Target, a methylated-DNA-protein-cysteine S-methyltransferase from Actinomycetes (possibly one domain of it): MTDTLETPSTPSTSTPGTSTPKDGVGLWTTVSTPDGAFTVVADTDGIILASGWTDTPEYLVALVHRDLRPHDLRGPAELGRTPELTTITEAVEAYYADDFGPAAAQPVVQRSGPFIEKAWAALRGVTAGTAVTYTELAERAGEPAAIRAAASACARNAAALFVPCHRVLRRDGSLGGFRYGLDIKRSLLDRETPDQEVPLPDAG

Starting binder, a nanobody: EVQLVESGGGLVQPGRSLTLSCAASGFDIILYVMGWYRQAPGKQRELVAAIQYDETNYADSVKGRFTISRDNAKNSIYLQMNSLRPEDTALYYCAAKNVRRDTEYWGQGTQVTVSS

Predicted starting complex, target first:
């Protein structure tokens, strides 16, 4: 997908009441986790653009839709402390301390076609400790027959963890795919599985 | 309320086949290690087959004859038992295990009797 829109390169600049958007700047940082290095790329307002288990922010930027993609990355060597990233890194740390709420609450922006965006929105409603099949994801995204497109939404997700595509499995229980490897998908699912006691009908 | 309910047991002749079913309610099996166990009279309960994600495991005594499967849409697991032998006579239990907490949940069992 190439940028064919006539984006104003100049007409919305310098006139009264217009300012150059902050687009083009991405802030990034890396958090050490039990699953390895986890990197987040956000805009200057602290909205997550991409995230995943890599130490290479450029890899993540390449997953971001062209209209949202930063061109100027500012990371730990260029930044002092920035409050925009602190909330996000604390959410990642809370996740690995078995507090899944903060990560679920982080603002994320992703762009694609209408179905894929609905699938990502539906994924945000799949809470930790639950999971859906690819068929169920397609249903929740409004097109029950679009199972391959639901799988594509998972594969194209730029914001891993925060848009929880790891919570989607095949009907037969197999893991399917995961951009960062099935070992990490398994680790996330195992961490999120609730500790629930069931009365035993007969122990012996 | 969490429940595991086995069905499909019965009396069958040696060499025949039987399919057991286990339906779960009150939780999603998709995240659990699911398994079949059996207990013959006077014996300890033993693992028959287990399934987690992409992985299956079978007791040596049933390899090649029994197949575990799951259907997450029906929240159920199954045990296809082929070439049944009198030694397979037992009460068969469905179980769910939480891998992080080593917590076990069990059904009531369904009887399989193999005799001529």
């Amino acid at each position: 997908m190439t940028d064919t829109l006539e984006t104003p390169s100049t007409p919305s600049t310098s006139t009264p009441g217009t300012s150059t958007p902050k687009d083009g700047v991405g802030l990034w940082t890396t958090v050490s986790t039990p699953d390895g290095a986890f990197t987040v790329v956000a805009d200057t307002d602290g909205i997550i653009l991409a995230s995943g288990w890599t130490d290479t922010p450029e890899y993540l930027v390449a997953l971001v839709h062209r209209d949202l993609r930063p061109h100027d990355l500012r990371g730990p060597a260029e930044l002092g402390r920035t409050p925009e990233l602190t909330t996000i890194t604390e959410a990642v740390e809370a996740y690995y301390a078995d507090d899944f709420g903060p990560a679920a609450a982080q603002p994320v922006v992703q762009r694609s076609g209408p179905f894929i965006e609905k699938a990502w929105a539906a994924l945000r409603g799949v809470t930790a400790g639950t999971a859906v099949t690819y068929t169920e994801l397609a249903e929740r995204a409004g097109e029950p027959a679009a199972i391959r497109a639901a799988a594509s939404a998972c594969a194209r997700n730029a914001a891993a963890l925060f848009v929880p595509c790891h919570r989607v499995l095949r009907r037969d229980g197999s893991l399917g795919g995961f951009r960062y490897g099935l070992d990490i998908k398994r680790s996330l699912l195992d961490r999120e599985t609730p500790d629930q006691e069931v009365p035993l009908p007969d122990a012996g | 309320e969490v429940q595991l309910v086995e069905s499909g047991g019965g009396l069958v002749q040696p060499g025949r086949s039987l399919t057991l079913s286990c339906a779960a309610s009150g939780f999603d099996i998709i995240l659990y290690v699911m398994g079949w166990y059996r207990q013959a009279p006077g014996k300890q309960r033993e693992l028959v087959a287990a399934i987690q994600y992409d992985e299956t495991n079978y007791a040596d005594s049933v390899k090649g004859r029994f197949t575990i499967s799951r259907d997450n849409a029906k929240n159920s697991i199954y045990l296809q038992m082929n070439s049944l032998r009198p030694e397979d006579t037992a009460l068969y239990y469905c179980a769910a295990k939480n891998v992080r907490r080593d917590t076990e949940y069990w059904g009531q069992g369904t009887q399989v009797t193999v005799s001529s």

The site comprises a helical segment of the target (Arg186 to Arg191), loops at Asp98, Gly129 to Ala131 and Leu169 to Leu175, and the C-terminal tail from Thr193 onward. Numbering is sequential along each chain and follows no antibody scheme. All structures and binding effects described here, however plausible, are computed rather than measured. Each variant is compared with the parent sequence, the best design up to that point.

## Variant 1: position 30

The change is isoleucine 30 to leucine, at a CDR1 position resting against target Ala131 and Leu169. It is predicted to be neutral and is not kept. Leucine reaches the same residues, as might be expected of an isomer, although the framework loses some contact with target Arg171 and Asp172.

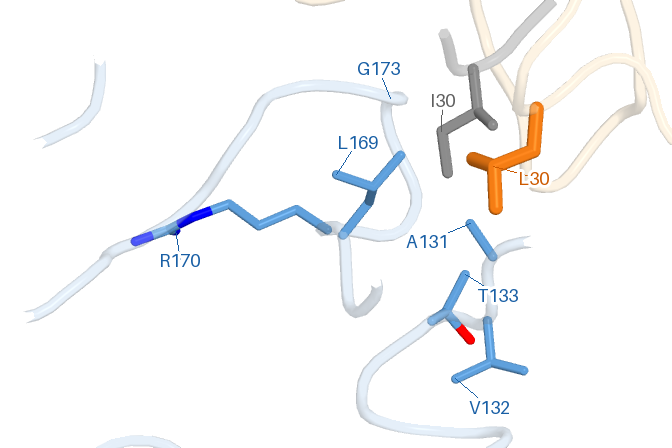
Isoleucine 30 to leucine near target Ala131 and Leu169, with the old side chain gray, the new one orange and target residues blue. Only one of the repeated predictions is pictured each time, with dashes for its possible hydrogen bonds; the text goes by what most predictions agree on, which may be fewer bonds.

## Variant 2: position 104

Glutamate 104 to alanine alters a CDR3 residue that only grazes target Val198 and Leu200. Predicted binding is much stronger, and this becomes the parent sequence. Alanine makes little contact itself, but the binder shifts, and its Gln52 and Arg70 gain hydrogen bonds to target Asp190 and the Asp172 backbone, respectively. Removing a large, charged side chain beside the acidic, partly nonpolar tail may allow a better fit.

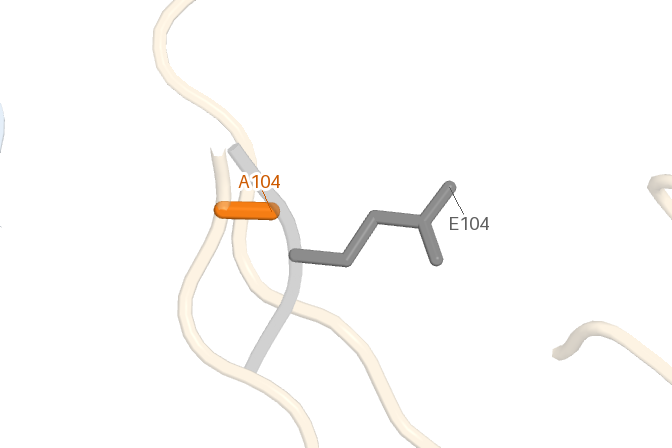
Glutamate 104 to alanine, with no target residue near enough to draw.

## Variant 3: position 102

Aspartate 102 to glycine affects a CDR3 residue with no persistent target contact. The variant ranks about level with the parent sequence, which is retained. Glycine also finds no steady partner, consistent with a peripheral position.

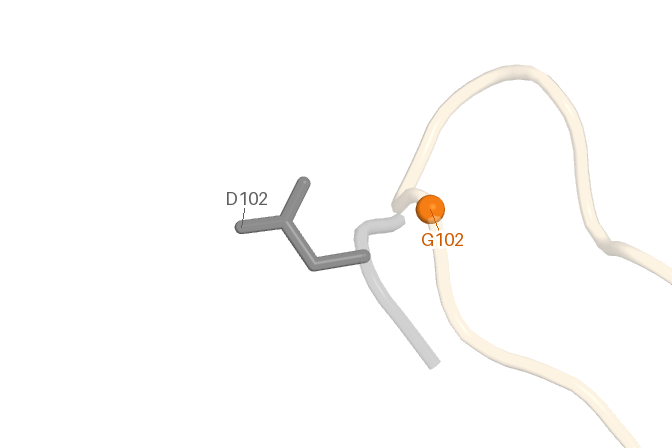
Aspartate 102 to glycine, with no target residue within drawing range.

## Variant 4: position 104

Alanine 104 to leucine enlarges a side chain in marginal contact with target Gln196 and Val198. Computed binding goes down, so alanine stays. Leucine only brushes the tail, while the binder shifts and loses the hydrogen bond made by its Arg70. Since glutamate and leucine both rank below alanine, size probably matters here.

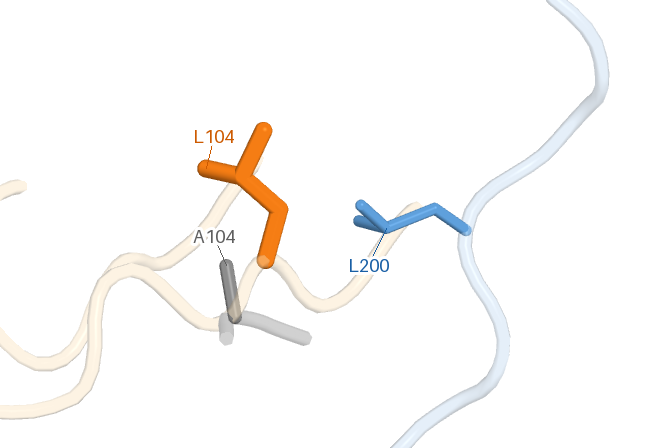
Alanine 104 to leucine beside target Leu200.

## Variant 5: position 53

Tyrosine 53 to aspartate replaces a CDR2 residue that lies against target Leu175, Arg186 and Leu189 and hydrogen-bonds to Asp190. The change is predicted to be strongly deleterious and is dropped. The binder cannot be placed reliably, but a short carboxylate would plausibly leave the leucines uncovered and repel Asp190.

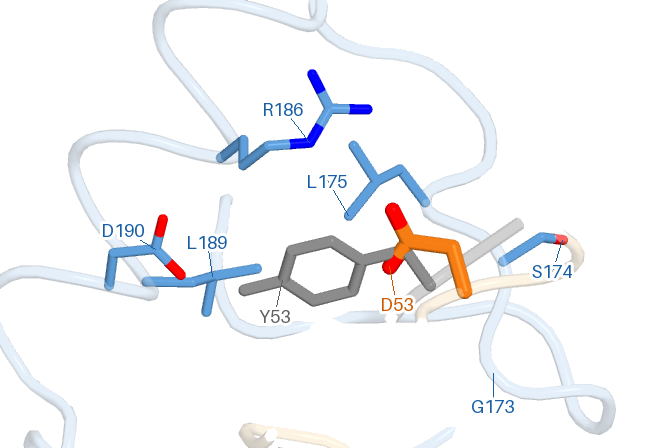
Tyrosine 53 to aspartate among target Leu175, Arg186, Leu189 and Asp190.

## Variant 6: position 100

The change is arginine 100 to tyrosine, in CDR3. The arginine forms a salt bridge with target Asp98 and contacts Asp190 and the like-charged Arg191. This variant ranks lower and is set aside. Tyrosine touches all three residues and hydrogen-bonds to Asp98 and Arg191, which apparently does not make up for the lost charge pair.

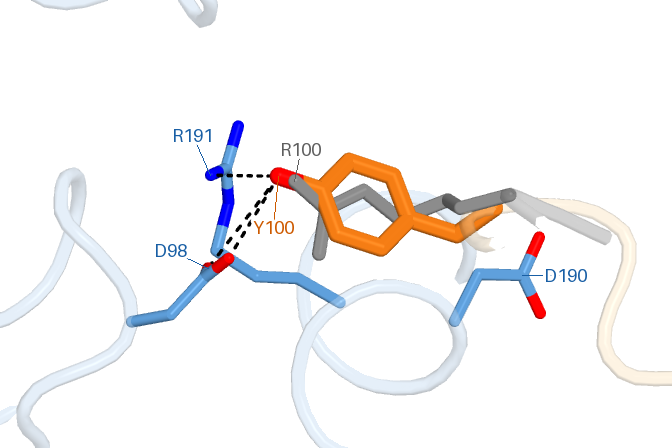
Arginine 100 to tyrosine with target Asp98, Asp190 and Arg191.

## Variant 7: position 100

Arginine 100 to threonine puts a small polar residue in place of the partner of target Asp98. Predicted binding is far weaker, and arginine remains. No dependable structure emerges, though threonine is presumably too short to reach Asp98.

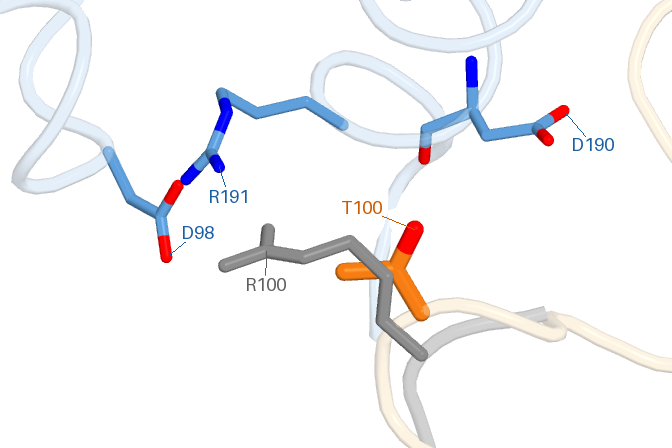
Arginine 100 to threonine with target Asp98, Asp190 and Arg191.

## Variant 8: position 105

Tyrosine 105 to threonine alters a CDR3 residue that contacts target Gln196 and Val198 and hydrogen-bonds to the former. The change is predicted to stabilize the complex and is carried forward. Threonine keeps the Val198 contact and hydrogen-bonds to the Gln196 backbone. Its compact hydroxyl and methyl groups may suit a close approach to the tail.

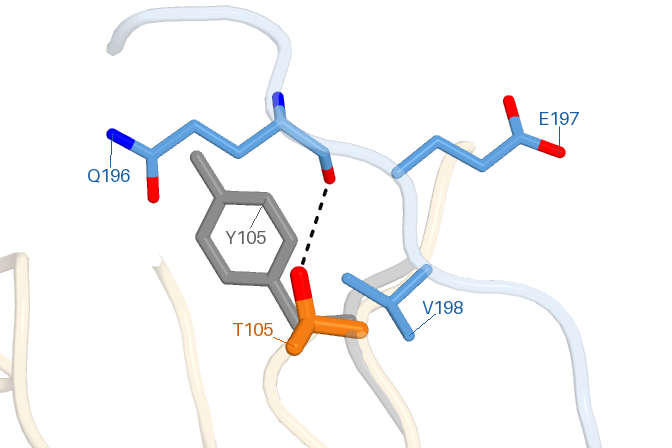
Tyrosine 105 to threonine beside target Gln196, Glu197 and Val198.

## Variant 9: positions 27 and 100

Phenylalanine 27 to tyrosine, in CDR1, is combined with arginine 100 to asparagine. The old residues respectively touch target Gln196 and pair with target Asp98. Computed binding goes down sharply, and neither change is kept. The binding geometry is uncertain. Loss of the salt bridge is a likely contributor, but the two effects cannot be separated.

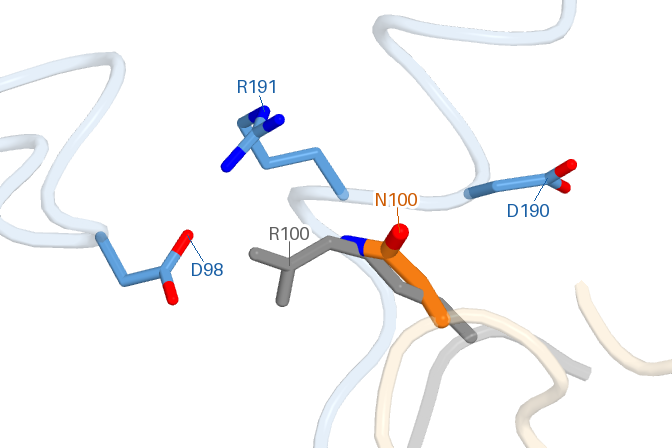
Arginine 100 to asparagine with target Asp98, Asp190 and Arg191.

## Variant 10: positions 30 and 98

Isoleucine 30 to leucine accompanies asparagine 98 to leucine. Binder Ile30 contacts target Leu169 and Gly173, while Asn98 in CDR3 hydrogen-bonds to the backbone of target Thr193 and Pro194. The pair ranks far lower and is discarded, with no reliable model of the complex. Leu30 alone is neutral in an earlier background, so suspicion falls on Leu98, whose side chain cannot hydrogen-bond, although it is not tested alone.

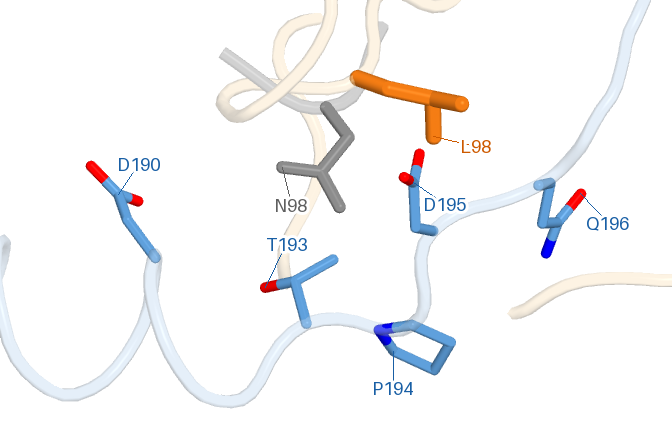
Asparagine 98 to leucine near target Thr193, Pro194 and Asp195.

## Variant 11: position 100

Arginine 100 to glutamate reverses the charge facing target Asp98. Predicted binding is weaker, and the parent sequence stands. Glutamate keeps only the contact with target Asp190, so the missing salt bridge probably accounts for the decline. The contacts do not explain why it costs less than threonine.

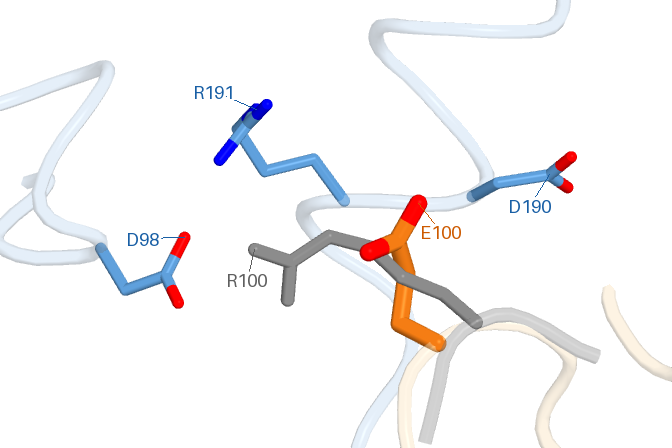
Arginine 100 to glutamate with target Asp98, Asp190 and Arg191.

## Variant 12: position 53

Tyrosine 53 to serine retains a hydroxyl but removes the ring that covers target Leu175, Arg186 and Leu189. It is predicted to destabilize the complex greatly and is rejected. The new contacts cannot be assigned with confidence, but a hydroxyl on a short side chain seems no substitute for the ring.

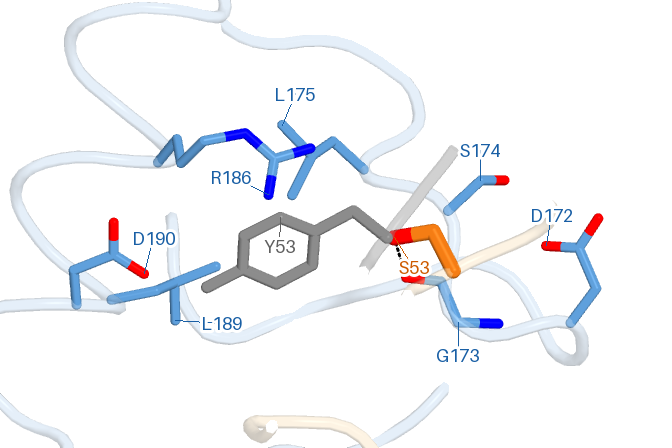
Tyrosine 53 to serine among target Leu175, Arg186, Leu189 and Asp190.

## Variant 13: positions 100 and 104

This variant joins arginine 100 to asparagine with alanine 104 to serine. Binder Arg100 pairs with target Asp98, and Ala104 shares a backbone hydrogen bond with target Val198. Predicted binding is much weaker, so both old residues stay. Asparagine only skims target Asp190 and Arg191, and serine has no lasting contact. Either lost interaction could contribute.

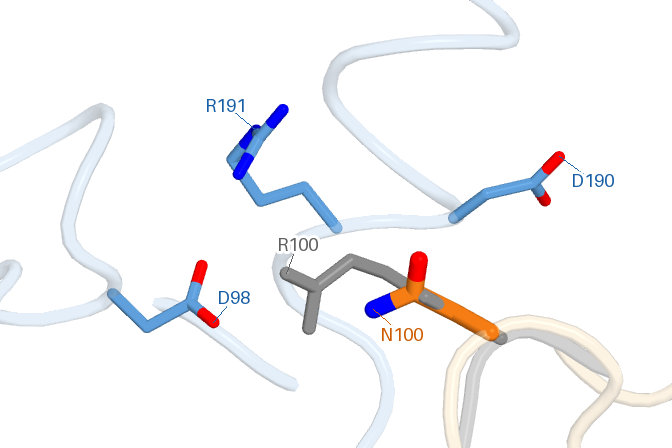
Arginine 100 to asparagine near target Asp98, Asp190 and Arg191.

## Variant 14: position 99

Valine 99 to lysine places a positive charge at a CDR3 position touching target Asp190. Computed binding is essentially unchanged, and valine is retained. Lysine makes only slight contact with Asp190 and forms no salt bridge, suggesting that a nearby opposite charge is not enough.

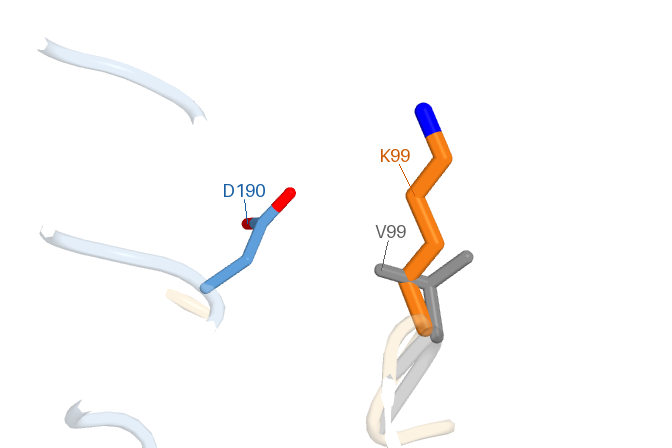
Valine 99 to lysine beside target Asp190.

## Variant 15: position 53

Tyrosine 53 to methionine exchanges the ring against target Leu175, Arg186 and Leu189 for a flexible nonpolar chain. The variant ranks far below the parent sequence and is not adopted. Its placement on the target is unresolved. Together with aspartate and serine, it suggests that the site favors a broad aromatic surface, beyond hydrophobicity alone.

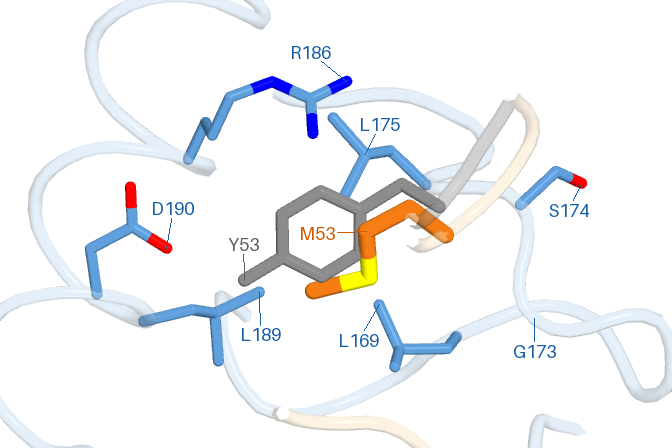
Tyrosine 53 to methionine among target Leu169, Leu175, Arg186 and Leu189.

## Variant 16: position 54

Aspartate 54 to serine alters a CDR2 residue that contacts target Ser174 and hydrogen-bonds to the Leu175 backbone. The change is predicted to be deleterious and is not kept. The new side chain still touches Ser174 but loses the hydrogen bond, perhaps because it lacks the carboxylate's reach.

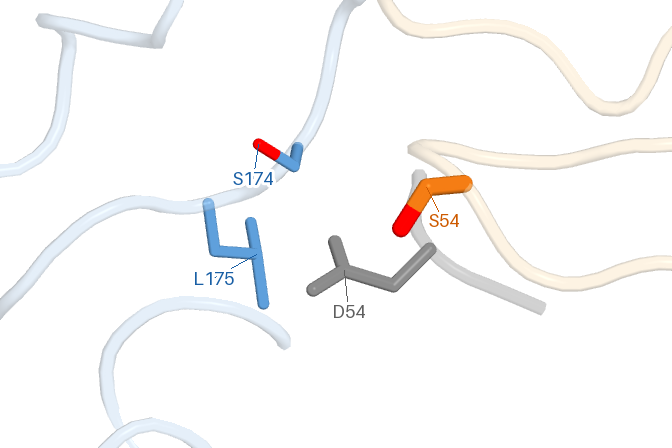
Aspartate 54 to serine beside target Ser174 and Leu175.

## Variant 17: position 31

Leucine 31 to valine shortens a CDR1 side chain seated against target Gly129, Thr130, Ala131 and Leu189. Computed binding goes down steeply, and leucine stays. Valine loses Leu189 and scarcely reaches the loop. The binder shifts, and its Tyr32 and Asp54 lose hydrogen bonds to the target backbone, suggesting that leucine's length helps position the wider interface.

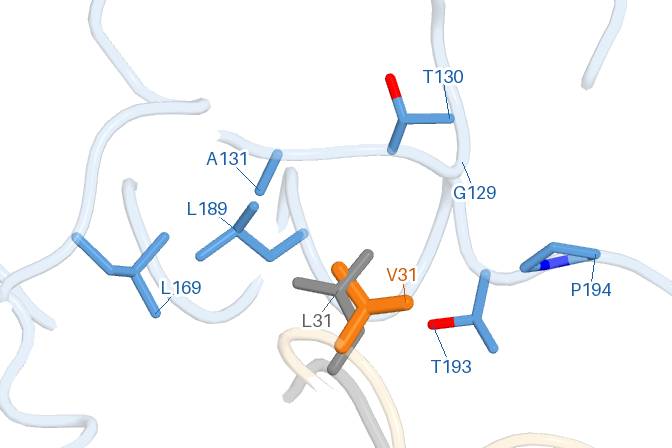
Leucine 31 to valine near target Gly129, Thr130, Ala131 and Leu189.

## Variant 18: positions 30 and 102

Isoleucine 30 to asparagine is paired with aspartate 102 to glycine. Binder Ile30 contacts target Leu169 and Gly173, whereas Asp102 has no steady partner. The variant ranks higher and becomes the parent sequence. Asn30 keeps the Leu169 contact, and Gly102 remains unengaged. Binder Thr103 gains a hydrogen bond to the target Gln196 backbone, while Tyr53 gains contact with target Leu169 but loses its hydrogen bond to Asp190. Small loop adjustments may underlie the gain. Gly102 alone is neutral in an earlier background and Asn30 is not tested alone, so neither can take sole credit.

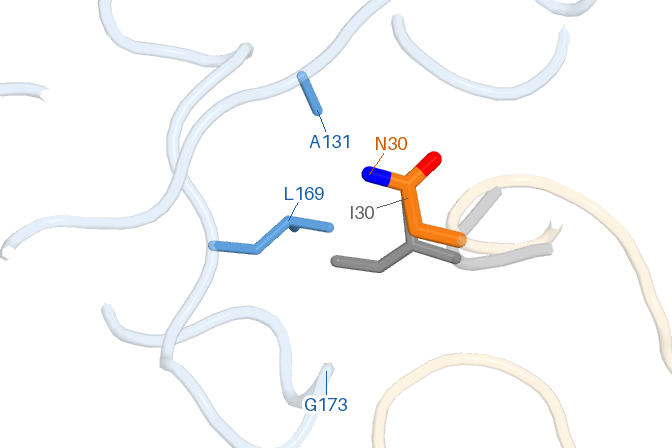
Isoleucine 30 to asparagine near target Ala131, Leu169 and Gly173.

## Final design and site preferences

The highest-ranked sequence is that of variant 18: EVQLVESGGGLVQPGRSLTLSCAASGFDINLYVMGWYRQAPGKQRELVAAIQYDETNYADSVKGRFTISRDNAKNSIYLQMNSLRPEDTALYYCAAKNVRRGTATWGQGTQVTVSS

It carries isoleucine 30 to asparagine, aspartate 102 to glycine, glutamate 104 to alanine and tyrosine 105 to threonine. Its predicted binding is much stronger than that of the starting binder, and its interface is modelled with confidence.

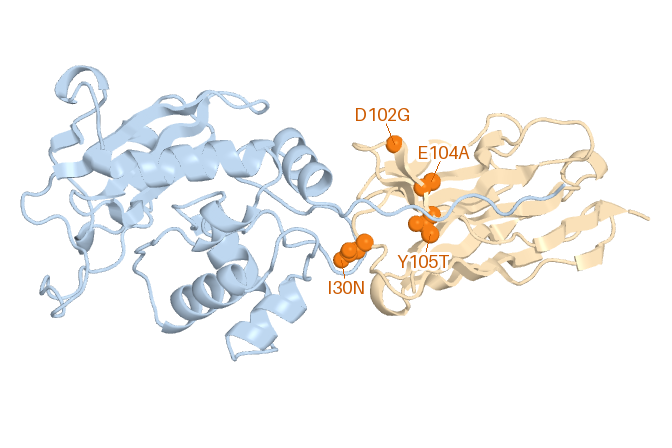
The final complex, with the target pale blue, the binder pale orange and side chains that differ from the start as orange spheres.

The predictions favor a binder anchored by Leu31, which spans the target's Gly129 to Ala131 loop and Leu189, and by the aromatic ring of Tyr53 against target Leu169, Leu175, Arg186 and Leu189. Around these, they favor a long cationic side chain, Arg100, to pair with target Asp98, and a hydrogen-bond acceptor, Asp54, for the target Leu175 backbone. On less direct evidence, binder Asn98 is also worth keeping for its hydrogen bonds to the tail.

Along that tail, the predictions favor compact binder residues, alanine at 104 and threonine at 105, while positions 30, 99 and 102 tolerate the replacements tried. The changes to avoid are shortening Leu31 or Asp54, removing the ring at 53, giving up the positive charge at 100 and adding bulk at 104.